# Tuning a nanobody against a Bacillaceae isochorismatase

The target is an isochorismatase from Bacillaceae: MSSALIIIDVQKGMFPAGAAVYKGDGLIFTIQNLLGKARAAGVPVIYIQHNAPAGKPLEYGTEGWKIHEGIKPRSVDVIVQKTTPDSFFHTTLDKELNKKGIDHLYLAGIQTEACVDTTCRSAFGKGYKVTLVSDAHSTWDSGELTAKQIINHHNGVLRWFADVYPADEIEFAAAQPASEMRGE

The starting nanobody, numbered sequentially along its chain: EVQLVESGGGLVQPGGSLTLSCAASGFTISTYDMAWYRQAPGKKRELVAGISTSGGTFYMDSVKGRFTISRDNAKNSVYLQMNSLRAEDTAVYYCAASRGGGFFFYSDNDYWGQGTLVTVSS

Co-folded model of the target and the binder:
Amino acid sequence: MSSALIIIDVQKGMFPAGAAVYKGDGLIFTIQNLLGKARAAGVPVIYIQHNAPAGKPLEYGTEGWKIHEGIKPRSVDVIVQKTTPDSFFHTTLDKELNKKGIDHLYLAGIQTEACVDTTCRSAFGKGYKVTLVSDAHSTWDSGELTAKQIINHHNGVLRWFADVYPADEIEFAAAQPASEMRGE
Amino acid sequence: EVQLVESGGGLVQPGGSLTLSCAASGFTISTYDMAWYRQAPGKKRELVAGISTSGGTFYMDSVKGRFTISRDNAKNSVYLQMNSLRAEDTAVYYCAASRGGGFFFYSDNDYWGQGTLVTVSS
Repeated sequence: MSSALIIIDVQKGMFPAGAAVYKGDGLIFTIQNLLGKARAAGVPVIYIQHNAPAGKPLEYGTEGWKIHEGIKPRSVDVIVQKTTPDSFFHTTLDKELNKKGIDHLYLAGIQTEACVDTTCRSAFGKGYKVTLVSDAHSTWDSGELTAKQIINHHNGVLRWFADVYPADEIEFAAAQPASEMRGE
Repeated sequence: EVQLVESGGGLVQPGGSLTLSCAASGFTISTYDMAWYRQAPGKKRELVAGISTSGGTFYMDSVKGRFTISRDNAKNSVYLQMNSLRAEDTAVYYCAASRGGGFFFYSDNDYWGQGTLVTVSS
């Protein structure tokens, strides 16, 4: 089994002063911990970057569109562009995962009930094993529901599609070294 | 029928102040994120300021410290206080509403107003 860490839509425009995603600093800290674990184990990291229409905080090519500097991609990391909540729909994600032989996804990011939820269900439907990192996704209040209620609810309901664990319980298996053509 | 109606626009000299109002009817703003956008002639519409259901605020960098967004759920209204106005603030200003808590991210707003013109001219 080969895994990847998928970081969904953690972009500067999600963190405006006074209206940042719920517990945004804590989210960045938790994702930094996951990144450290994944890199130490040689597990591929894939960033999903949302391209929003003109005028939105994630408008393609703007400062808000850029990946958050606290989790800056390395040159070896893959960045996948999307325009819908589904990280697979009309994107290169499935192709990138297949190239690396990945069949297990660890999900983190924004927004719990939108892009995280949709990507989780889509990955499950495509046959991937999914682990949702329970304290590495977040959102905003929405109508009568608080962000905390939305997060807690989704950590429950998404158990139909994924294993759900906090970041401190995640242990990435060391990646097997890539084999060149050895003729063995 | 859902409507957002902006008012308070007009002609003002640089350094002046205006207060824009947005009155909502046909829905209750208490469960919506509210925002002000602007569009200058020949330019893209851009987000100016937003205010969440919980009262958190967002401002574009060029207006931060000069503009203040507020909401009054009891009056079903949103306001934009604009101080220290500059010529580059000249635009049609639009009120907008988004349900779902992610008021700045993925898709068009649910409702838009018709706009009110602000002209800053010496």

All structures and outcomes here are computational predictions, judged at the interface rather than measured.

## CDR3 and its neighbouring loops

Step 1 makes the changes D33Y, G100N and F105L, and predicted binding is greatly improved. In CDR3, N100 supplies an amide where glycine had no side chain, hydrogen bonding to the target's Q111 and E113. L105 keeps phenylalanine's hydrophobic contact with target M14 and W140 and adds a backbone hydrogen bond to L58. In CDR1, Y33 rests on target W140, whereas aspartate had no steady partner. Any of these could contribute, and this design becomes the parent.

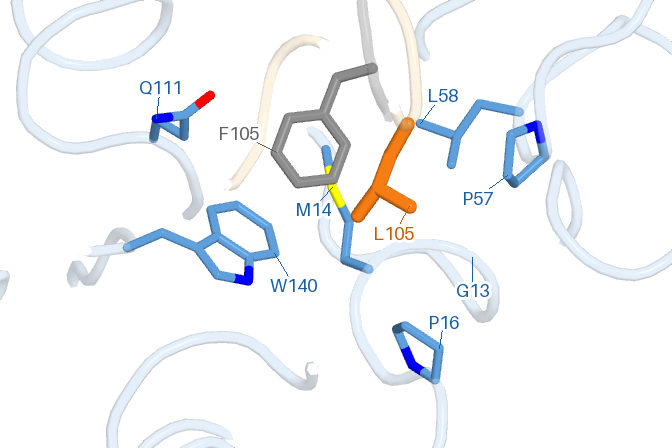
F105L, with the old side chain in gray, the new one in orange and target residues, including M14, L58 and W140, in blue. Dashes in these pictures mark polar contacts in a single prediction; some don't hold up in repeat predictions, and the text doesn't count them.

Step 2 introduces S107G and N109D, which improve predicted binding. Position 107 bonds to the target's K56 through its backbone, so glycine can do the same job as serine. N109 only grazed that lysine, while the negatively charged D109 forms a salt bridge with it. This charge pair is the likelier source of the gain, although neither change is tested alone. Both carry forward.

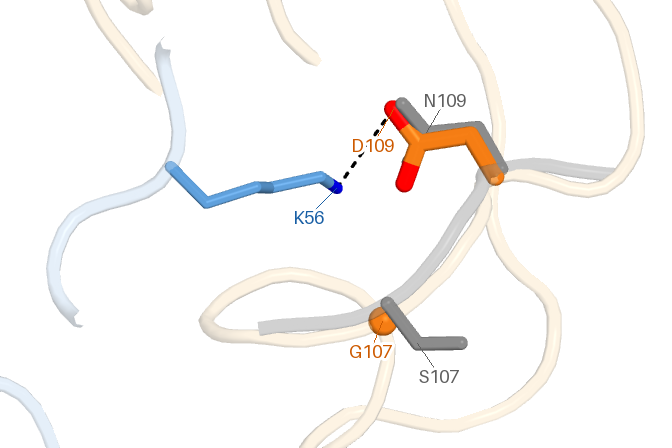
S107G and N109D beside target K56.

With Y33F, T57A and G101L in step 3, predicted binding is reduced. Binder positions 33 and 57 make only glancing contact in both this parent and the variant. G101, however, has a backbone hydrogen bond to target D141, which leucine trades for packing against W140. Glycine may permit a loop shape that leucine disfavors. The parent stays.

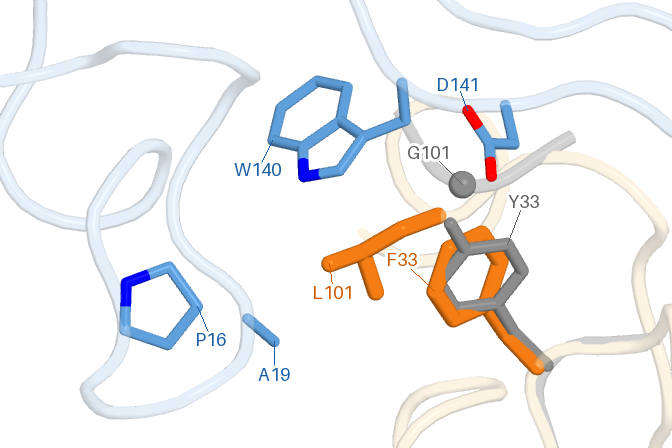
G101L and Y33F with target P16, A19, W140 and D141.

Step 4 pairs G102F with L105F, and predicted binding is sharply reduced. F102 reaches the target's P85 and A114, which glycine did not, and F105 still lies against target M14 and W140. Meanwhile, the binder loses the hydrogen bonds from N100 to target Q111 and E113, and from G101 to target D141. The added bulk seems to disturb this polar stretch, and neither change is kept.

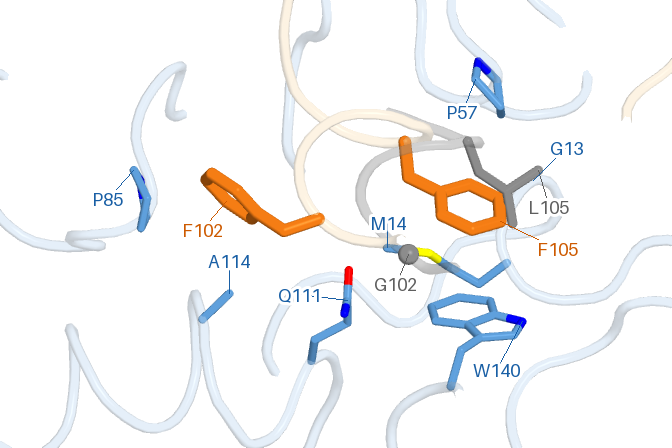
L105F and G102F among target M14, P57, P85, A114 and W140.

Step 5 applies Y33D and N100G, restoring the starting residues there. Predicted binding is greatly reduced, so the parent stands. Without its amide, position 100 gives up hydrogen bonds to the target's Q111, E113 and S142, and the binder's neighbouring R99 lets go of target G143. Position 33 loses only a faint contact, which makes the missing asparagine the stronger suspect.

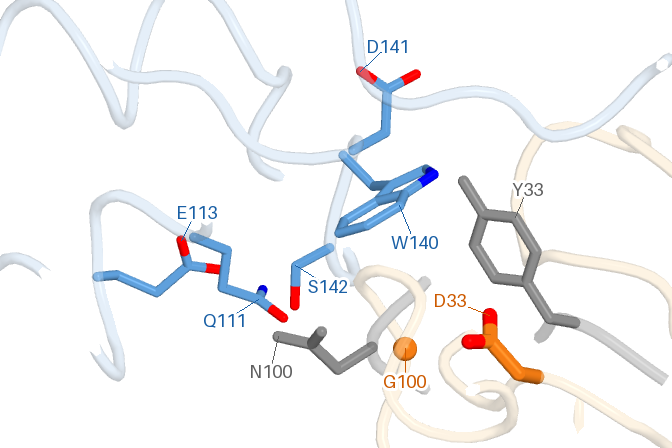
N100G and Y33D with target Q111, E113, W140, D141 and S142.

In step 6, R99F, Y106K and D108E leave predicted binding much reduced. In the parent, R99 has a backbone bond to target G143, Y106 leans on target H50, and D108 has no lasting partner. The variant cannot be placed reliably on the target, so there are no new contacts to interpret, and it is dropped. Replacing a packed aromatic ring with a charged lysine is one plausible cause.

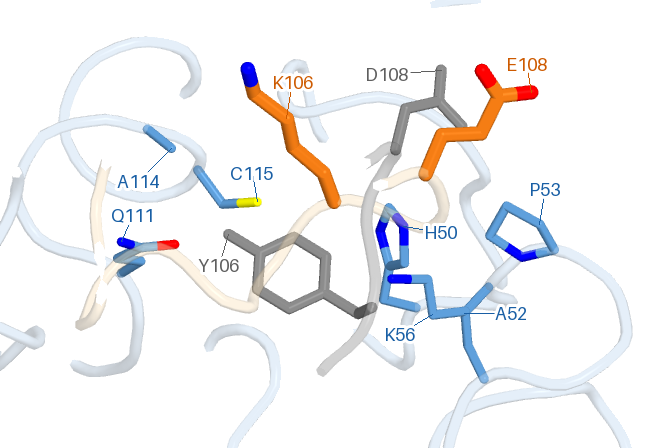
Y106K and D108E, laid onto the parent's pose, near target H50, K56 and Q111.

Step 7 combines N100G and L105F, with a large reduction in predicted binding. F105 spreads beyond leucine's partners, target M14 and W140, onto G13, P16 and P57. G100 again cannot make the amide's hydrogen bonds to target Q111, E113 and S142. Broader hydrophobic contact apparently fails to compensate for those directional bonds, and the parent is retained.

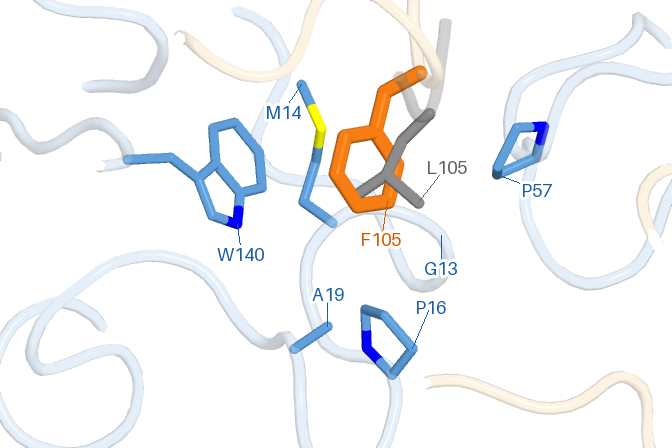
L105F with target G13, M14, P16, P57 and W140.

## The CDR2 edge and the middle of CDR3

Step 8 brings Y33A and S52T, and predicted binding is improved. S52 only brushed the target's G18, while threonine, with its extra methyl group, packs against target A19. A33 makes no steady contact, but tyrosine was touching little in this parent. In CDR3, F103 and Y106 regain their packing on target Q111, and L105 its backbone bond to target L58. The gain could come from the methyl, from room freed at position 33, or from both. This is the new parent.

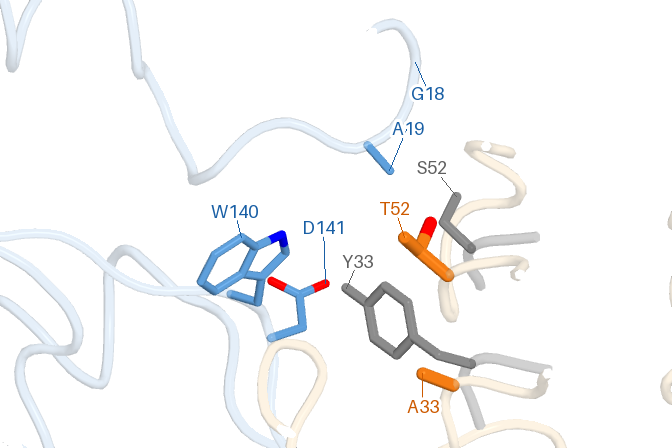
S52T and Y33A with target G18, A19, W140 and D141.

Step 9 tries G102I, G107Q and D109Y. Predicted binding is heavily reduced, and the nanobody shifts on the target. Its hold on target K56 suffers: neutral Y109 cannot form aspartate's salt bridge, and Q107 loses the backbone bond that glycine made. I102 finds no stable partner, and N100's bonds to target Q111 and E113 disappear. With the whole pose moving, no single change can be blamed, and all are discarded.

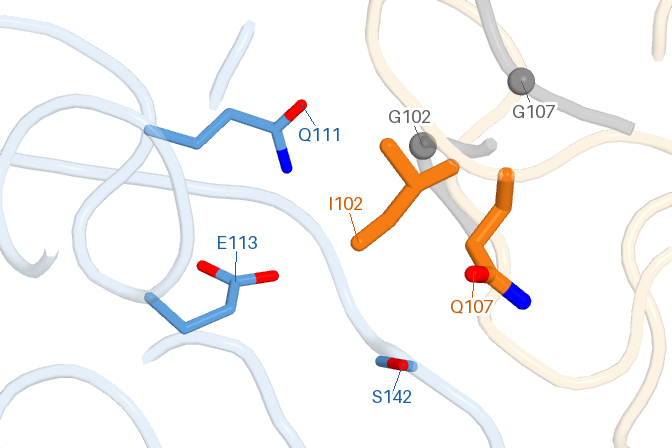
G107Q and G102I, with the parent laid onto the new pose, near target Q111, E113 and S142.

T53S, T57P and L105F make up step 10, where predicted binding is greatly reduced. S53 loses threonine's hydrogen bond to target D141 despite keeping a hydroxyl. P57 in the binder loses the backbone bond to target G18, plausibly because proline lacks an amide hydrogen and constrains the chain. F105 keeps leucine's packing partners but not its backbone bond to target L58. Each loss could matter, and the parent remains.

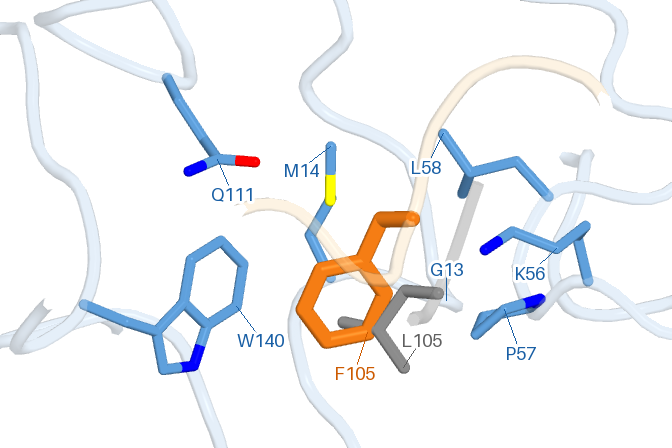
L105F among target M14, P57, L58 and W140.

Step 11 makes T53S, N100R and Y106R, and predicted binding is severely reduced. No trustworthy pose emerges, so only the parent's contacts offer clues. There, T53 bonds to target D141, N100 bonds to target Q111 and E113, and Y106 nestles among target M14, H50, L58 and Q111. Long, charged arginines may fit poorly where an amide and a ring sit so closely. Nothing carries forward.

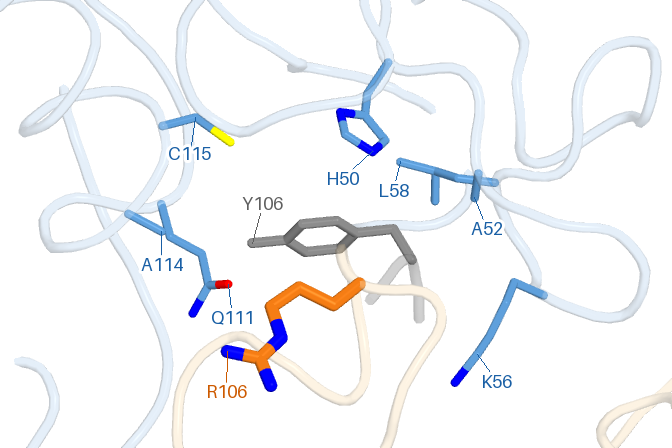
Y106R, laid onto the parent's pose, near target H50, L58, Q111 and C115.

## Around the target's K56 loop and Q111

Step 12 tests F103Y and L105I, which reduce predicted binding by a wide margin. F103 lay against the target's Q111 and A114, but tyrosine leaves them and merely skims K56. I105 keeps the hydrophobic contacts yet loses the backbone bond to target L58, perhaps because isoleucine branches closer to the main chain. Even chemically conservative changes can be costly together, and these are set aside.

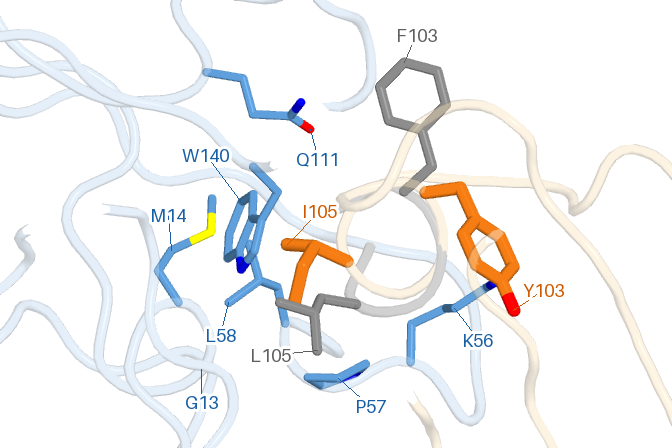
L105I and F103Y with target M14, K56, L58, Q111 and W140.

After F58Y, F104L and G107R in step 13, predicted binding is reduced. Local contacts do not explain it: Y58 keeps target P16 and adds P57, while binder positions 104 and 107 retain their backbone bonds to target K56. The cost may be indirect since, despite some gains nearby, F103 comes off target Q111, Y106 loses its bond to that residue, and L105 loses its bond to target L58. The parent is kept.

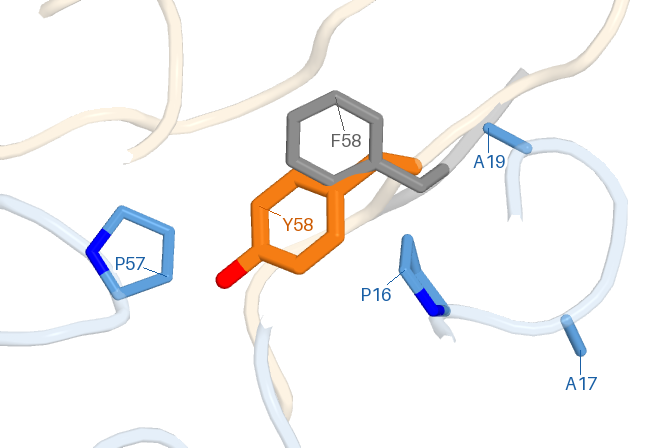
F58Y with target P16, A17, A19 and P57.

Step 14 introduces R99T, N100T and L105R, and predicted binding is strongly reduced. T99 preserves the backbone bond to target G143. T100 is polar but shorter than asparagine, and misses target Q111 and E113. R105 abandons the target's M14, P57 and W140 for Q111, as might be expected of a charged group facing a hydrophobic patch. The variant is not adopted.

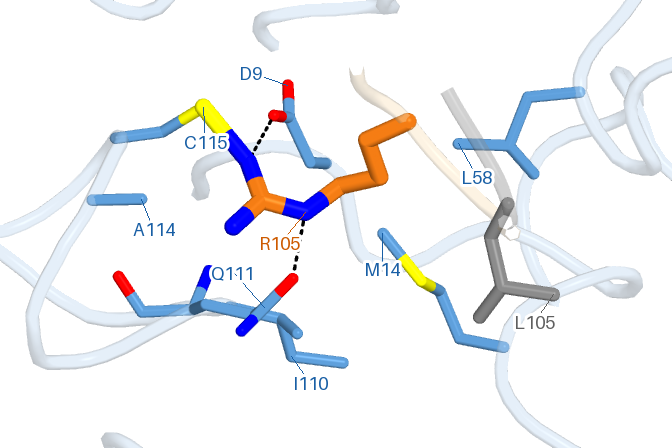
L105R, with the parent laid onto the new pose, near target D9, M14, L58 and Q111.

For step 15 the changes are N100L and F104D, and predicted binding is greatly reduced. Leucine is about asparagine's size, but its side chain cannot hydrogen bond, and the links to target Q111 and E113 vanish, along with R99's hold on target G143. D104 forms a salt bridge with target K56 where phenylalanine had a backbone bond, which evidently does not rescue the pair. The parent stays.

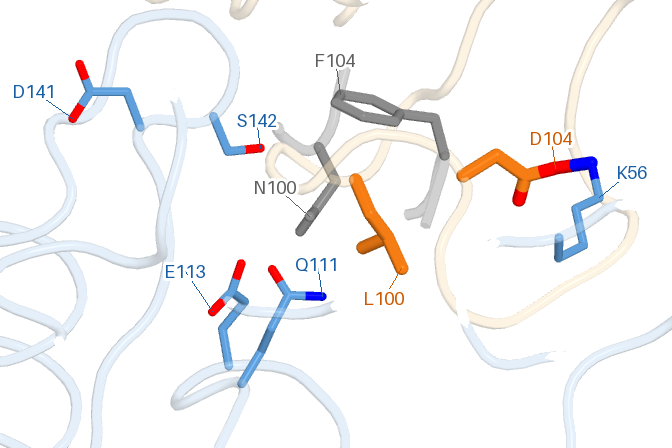
N100L and F104D with target K56, Q111, E113, D141 and S142.

## What this surface wants from a binder

The best design comes from step 8. It carries D33A, S52T, G100N, F105L, S107G and N109D, and its predicted binding is greatly improved over the start.

Its sequence: EVQLVESGGGLVQPGGSLTLSCAASGFTISTYAMAWYRQAPGKKRELVAGITTSGGTFYMDSVKGRFTISRDNAKNSVYLQMNSLRAEDTAVYYCAASRNGGFFLYGDDDYWGQGTLVTVSS

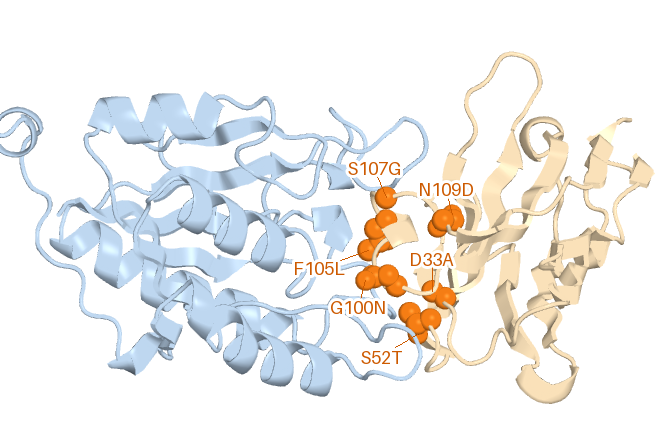
The whole final complex, with the target in pale blue, the binder in pale orange and side chains that differ from the start as orange spheres.

Because changes always come in groups, preferences at single positions are inferences. The predictions favor an interface carried by CDR3, with asparagine at 100 bonding to target Q111 and E113. They favor leucine at 105, covering target M14, P57 and W140 while its backbone pairs with L58. Phenylalanine at 103 and tyrosine at 106 pack around target Q111, and aspartate at 109 meets target K56. In CDR2, threonines at 52, 53 and 57 engage target A19, D141 and G18 respectively, while alanine suffices at 33 in CDR1.

The predictions disfavor designs that remove the amide at 100, put bulky residues in place of glycines 101, 102 and 107, add positive charge at 105 or 106, or place proline at 57. Across these steps, they favor preserving the loops' hydrogen bonds over adding hydrophobic contact.